The target is a bacterial VOC domain-containing protein.

Target sequence: MTNRKYEYVASCNGHFEIALRVENFQEVDKTYQKLIDFGATSILEPTTEPWGQRTCYISDPEGNLVEIGSFNKD

Starting nanobody (VHH), numbered sequentially along the chain: QVQLVESGGALVQPGGSLRLSCAASGFRFILGIVRWYRQAPGKEREWVAGMTAVSGSISYEDSVKGRFTISRDDARNTVYLQMNSLKPEDTAVYYCNVPFRTDYWGQGTQVTVSS

Co-folded model of the target and the binder:
């Protein structure tokens, strides 16, 4: 039923901002590491926020911002 | 480097309203998470509200839900906390916080709710 989804995209001076909602905390961390391994730059390492969301931020080699997050612990 | 400056704290009567501002330099709020915290005398700092950059997700601590509103003005690179229906228990120093590579904190702004 539940999909991986997406994503808010806003263009800003020729760059994209993308929000990825992934299935759970583990997928936040795995997706982060995968993107880093493919050459993305870390902006914020995966962190569990006070409101229960796990988030991270990366910049791809072209400078696009990617927010990856999930509210689901499991 | 990253600097955060809070303003807008004041003495107000119960039931009153205030709008706090957090202006940033060396960081664009469109790049990451921003949080508001507060610390009452003799208590530990507690989280109040947070906002994500891209999705714009907003969350509040239960005791302020419905009374406080976080918002962002990207052109001014400023985040706001609109505080309505203020109660004496909202009395605290309010801090803006950005976890960009490391935690950055402003100096705080004092809010006092008293008759």

All structures and binding outcomes here are computed predictions, not measurements.

The first design combines V54T and S55L in CDR2, and its predicted binding is inferior to that of its parent, the starting nanobody. In the parent, V54 lies against target E17, I18, A19, L65 and E67, and both mutated positions hydrogen-bond to E67. The variant has no reliable pose, and neither mutation can be blamed alone.

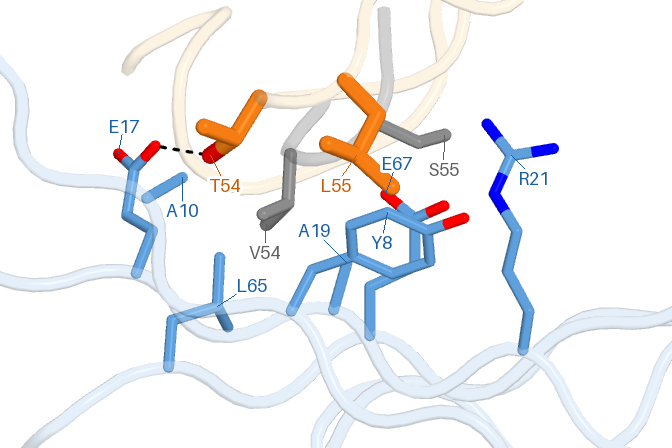
V54T and S55L near target E17, A19, L65 and E67, with old side chains gray, new ones orange and target residues blue. These views use one predicted model apiece and draw its polar contacts as dashes; a bond that most other predictions lack is treated as absent in the text.

With R101L in CDR3, one would expect binding about as tight as the parent's. Arginine and leucine both only graze target S42 and I43, so the charge seems to matter little in this setting. The parent stays.

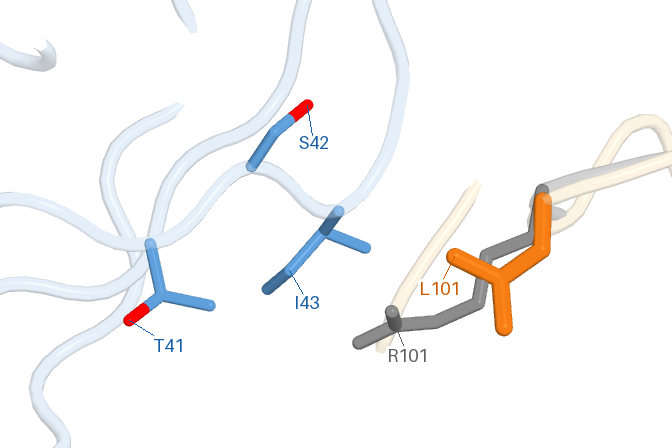
R101L beside target T41, S42 and I43.

S55T alone reads as a non-event for predicted binding. Threonine keeps a side-chain hydrogen bond to target E67 and adds packing against it, but the backbone hydrogen bond drops out. These changes may offset each other, and the design is not kept.

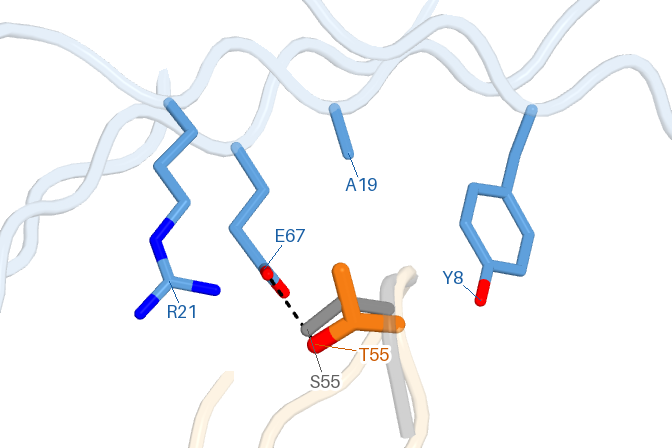
S55T with target Y8, A19, R21 and E67.

When T52G and S59Y go into CDR2, predicted affinity falls. In the parent, T52 lightly touches target W51, Q53, Y57 and E67, while S59 rests on W51. Glycine could loosen the loop or tyrosine could crowd the tryptophan, but without a dependable pose both remain guesses.

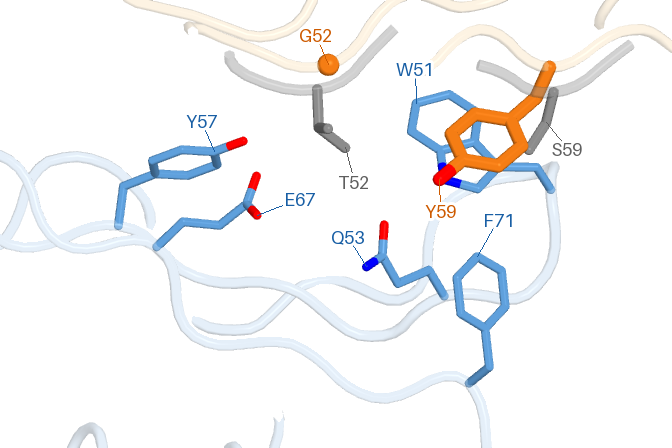
T52G and S59Y around target W51, Q53, Y57, E67 and F71.

The G32D design, mutated in CDR1, roughly keeps its predicted affinity. Glycine brushes target Y57, whereas aspartate finds no lasting partner. Binder L31 gains contact with target E17, and binder F100 with target L44 and Y57, while binder I33 leaves target E49 and T55. The trade appears even, and glycine stays.

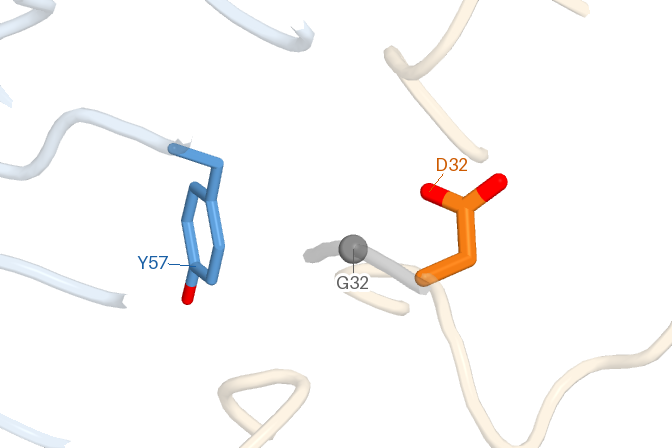
G32D beside target Y57.

L31F in CDR1 likely makes the binder neither tighter nor looser in the prediction. Leucine skims target I43, Y57 and L65, and the larger ring settles onto L65 with no evident benefit. The parent is unchanged.

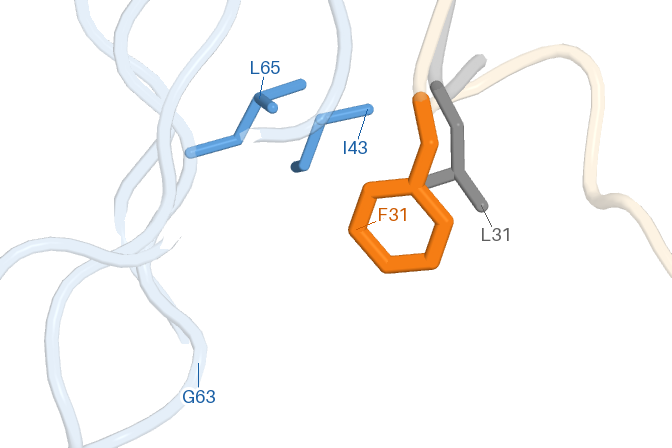
L31F near target I43, G63 and L65.

Pairing S55T with S57Y in CDR2 gives computed binding superior to the parent's. Binder S57 hardly reaches target R21, but tyrosine lies against target W51 and F71. Binder T55 holds both hydrogen bonds to target E67 and packs against it, while binder R35 and V54 lose contact with target W51 and I18, respectively. Since S55T alone is neutral, the new aromatic packing probably supplies the gain, though the mutations may cooperate. This design becomes the parent.

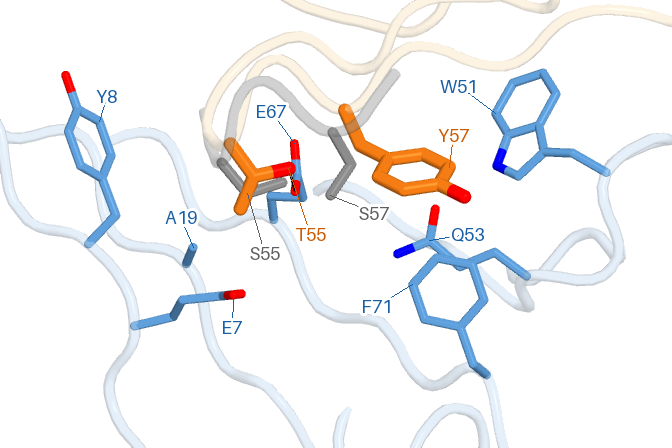
S55T and S57Y with target W51, Q53, E67 and F71.

On this new parent, R101L is expected to weaken binding. Leucine retains a faint contact with target I43 and loses the one with S42. So small a change does not explain why a previously neutral mutation now costs something. Arginine stays.

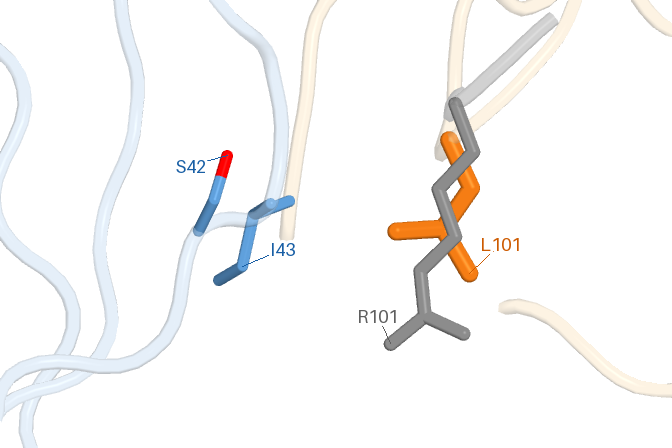
R101L next to target S42 and I43.

T52N is a large loss for predicted binding. Threonine makes only glancing contacts with target W51, Q53, Y57 and E67, yet the asparagine design cannot be placed with confidence. Together with the earlier design containing T52G, this suggests that threonine supports the shape of CDR2.

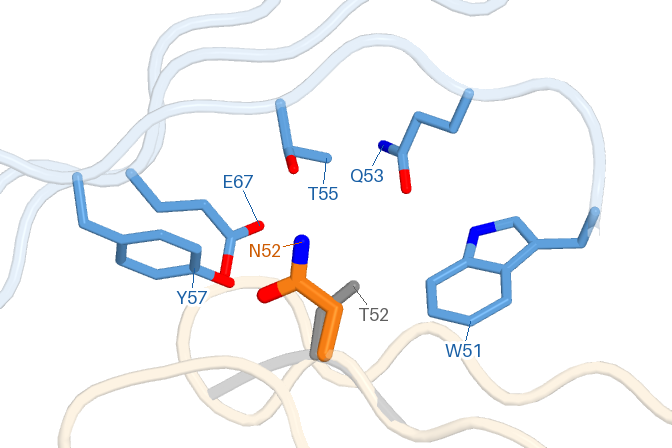
T52N laid onto the parent's pose, with target W51, Q53, T55, Y57 and E67.

Putting V54L into the binder lowers its modelled affinity. Leucine keeps the backbone hydrogen bond to target E67 and the packing on E17, L65 and E67, but exchanges A19 for Y8 and I18. The site may suit compact valine better than a side chain with longer reach, and valine is retained.

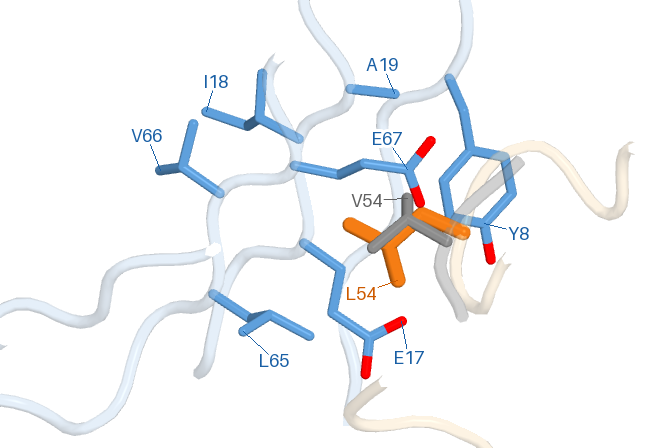
V54L among target Y8, E17, I18, A19, L65 and E67.

The design with L31Y and R101K holds about the same predicted affinity. Tyrosine, like phenylalanine before it, firms up the light contact with target L65. Binder K101 forms a backbone-to-backbone hydrogen bond with target I43, which arginine only brushes. The added contacts bring no net advantage, and neither mutation is kept.

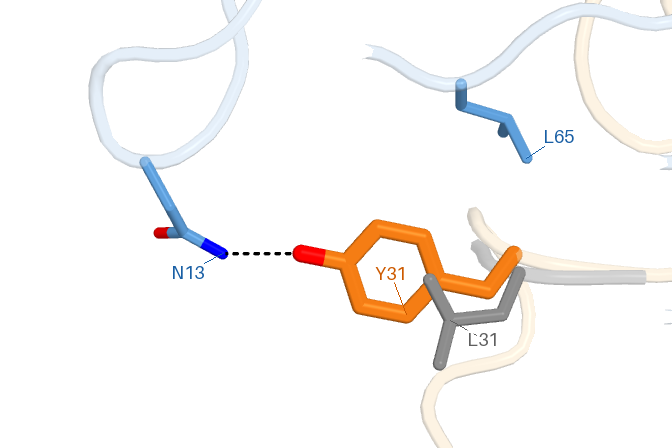
L31Y near target N13 and L65.

I30S in CDR1 is predicted to make a tighter binder. Isoleucine grazes target E17 and L65, and serine only L65, so direct contact does not explain the gain. Elsewhere, binder I33 picks up target L44 and binder R35 picks up target P50, which suggests that the smaller residue lets the loop settle differently. I30S is carried forward.

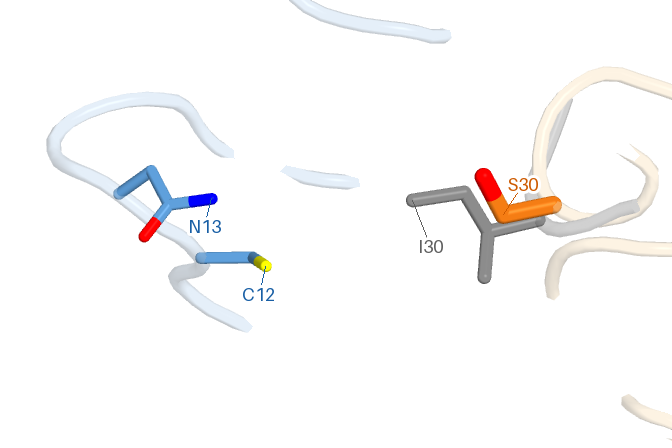
I30S near target C12 and N13.

Set against this parent, F100Y in CDR3 is indistinguishable in computed binding. Either ring rests on target I43, and the hydroxyl finds no hydrogen-bond partner on the target. Binder R35 loses its contact with target P50 at no apparent cost. Phenylalanine stays.

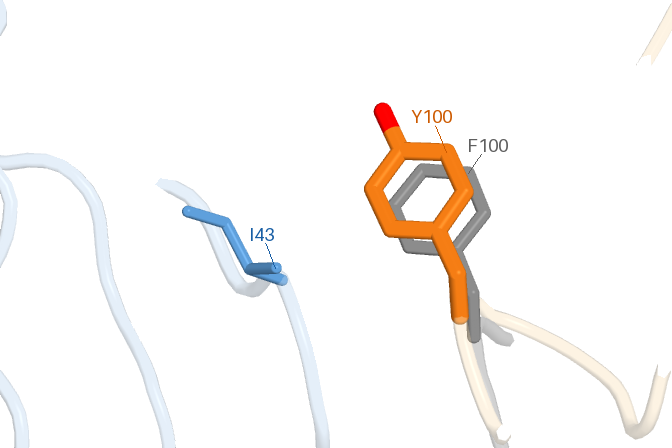
F100Y beside target I43.

With R35Y in CDR1 and S59T in CDR2, one would expect far weaker binding. Tyrosine hydrogen-bonds to target E49 and packs against E49 and W51, but arginine's salt bridge to E49 and contact with P50 are gone. Binder I33 and V54 also lose packing, while binder R101 gains a backbone hydrogen bond to target I43. Threonine touches target W51 as serine does, so the missing charge pair is a plausible cause, although the two mutations are not separated.

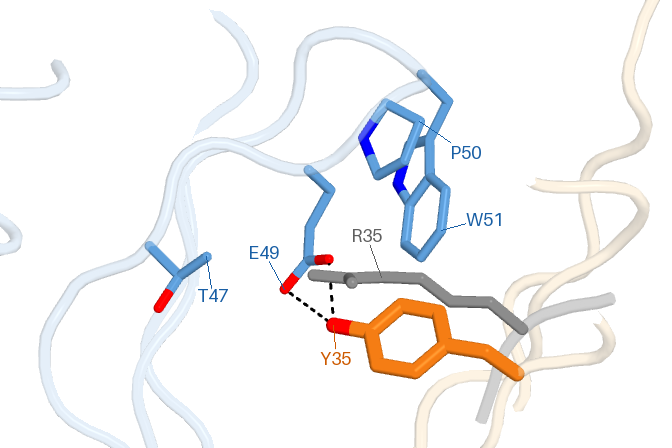
R35Y with target T47, E49, P50 and W51.

L31N with F100V makes little difference to predicted binding. Asparagine skims target I43, Y57 and L65 just as leucine does, and valine sits against target L44 where phenylalanine sits against I43. Both positions look tolerant, and the parent stands.

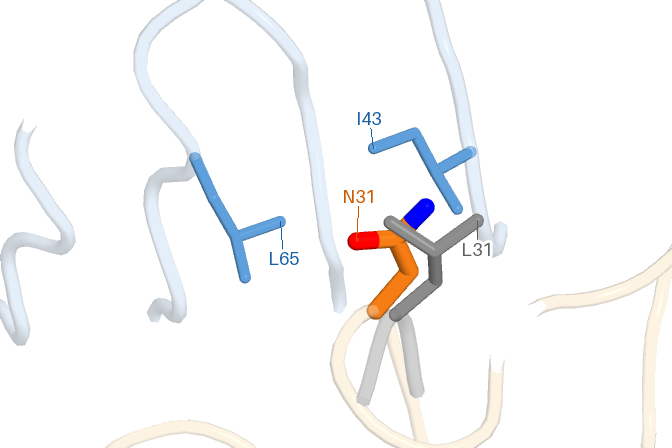
L31N near target I43 and L65.

When I33R in CDR1 and Y57W in CDR2 enter the binder, predicted affinity drops. Arginine gives up isoleucine's contact with target W51 but adds a salt bridge to target E49 and hydrogen bonds to target T47, T55 and the E45 backbone. Tryptophan keeps target F71 and loses W51, and target L44 passes from binder P99 to F100. The new polar bonds may not repay the cost of burying arginine, or the tryptophan may fit poorly. Neither mutation is kept.

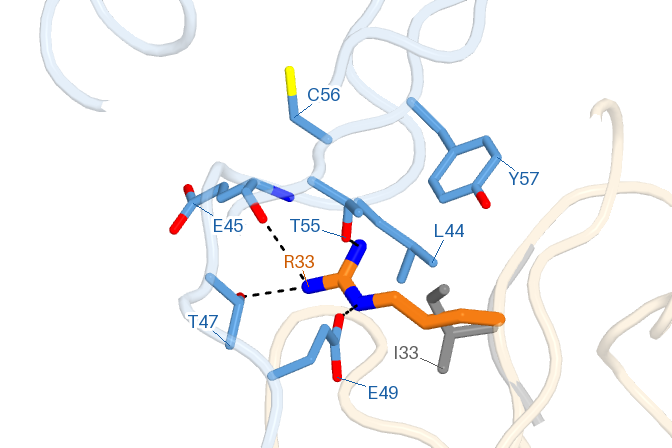
I33R among target L44, E45, T47, E49, T55 and Y57.

The binder's Y57M design loses predicted affinity. Methionine still reaches target W51 and F71, so the partners alone do not explain the loss. A flat, rigid ring probably fits these aromatic residues better than a flexible chain, and tyrosine stays.

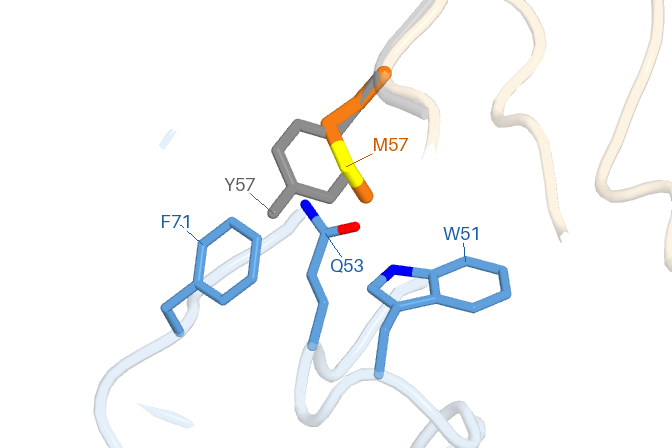
Binder Y57M with target W51, Q53 and F71.

I33P likely yields a tighter binder than the parent, as modelled. Proline keeps isoleucine's packing on target L44, E49 and Y57 and releases W51, which binder T52 now contacts more closely. Its compact ring may fill the site while restraining the CDR1 backbone. The mutation is kept.

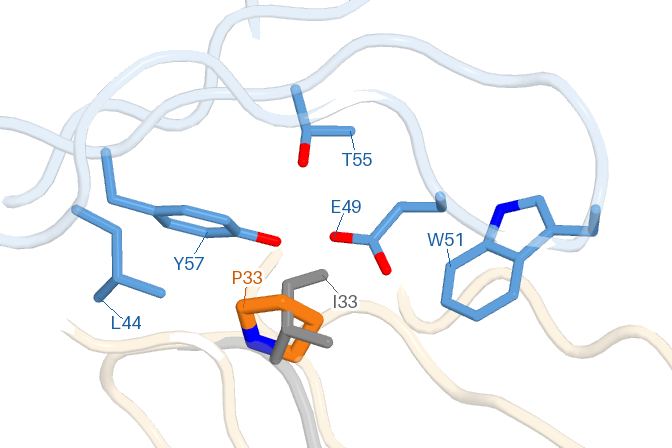
I33P among target L44, E49, W51, T55 and Y57.

The best design overall carries I30S, I33P, S55T and S57Y. It is predicted to bind far better than the starting nanobody, and its interface is modelled with confidence.

Final sequence: QVQLVESGGALVQPGGSLRLSCAASGFRFSLGPVRWYRQAPGKEREWVAGMTAVTGYISYEDSVKGRFTISRDDARNTVYLQMNSLKPEDTAVYYCNVPFRTDYWGQGTQVTVSS

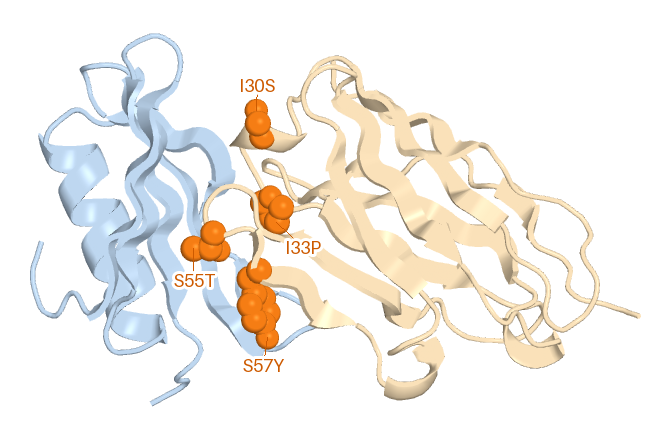
The final complex, with the target pale blue, the binder pale orange and the I30S, I33P, S55T and S57Y side chains as orange spheres.

The predictions favor a binder that engages two target glutamates and packs around target W51. Target E67 takes hydrogen bonds from the backbone of binder A53, V54 and T55 and from a small hydroxyl side chain at 55, with valine preferred over leucine at 54. Target E49 pairs with the positive charge of binder R35. Binder R35, W47, T52, Y57 and S59 surround target W51, and tyrosine is the best residue tried at 57, where it also reaches target F71.

In CDR1, the predictions favor small serine at 30 and proline at 33, the latter against target L44, E49 and Y57. Binder P99 and F100 cover the hydrophobic pair of target I43 and L44. Binder positions 31 and 100 accept several side chains without improving, and 101 is safer left positively charged.

They argue against replacing binder T52, lengthening V54 or putting a flexible chain at 57. The pairs V54T with S55L, R35Y with S59T, and I33R with Y57W are also disfavored, though the share of each mutation is unresolved. On this target, extra contacts do not reliably improve predicted binding, and a residue that makes only light contact is not necessarily free to change.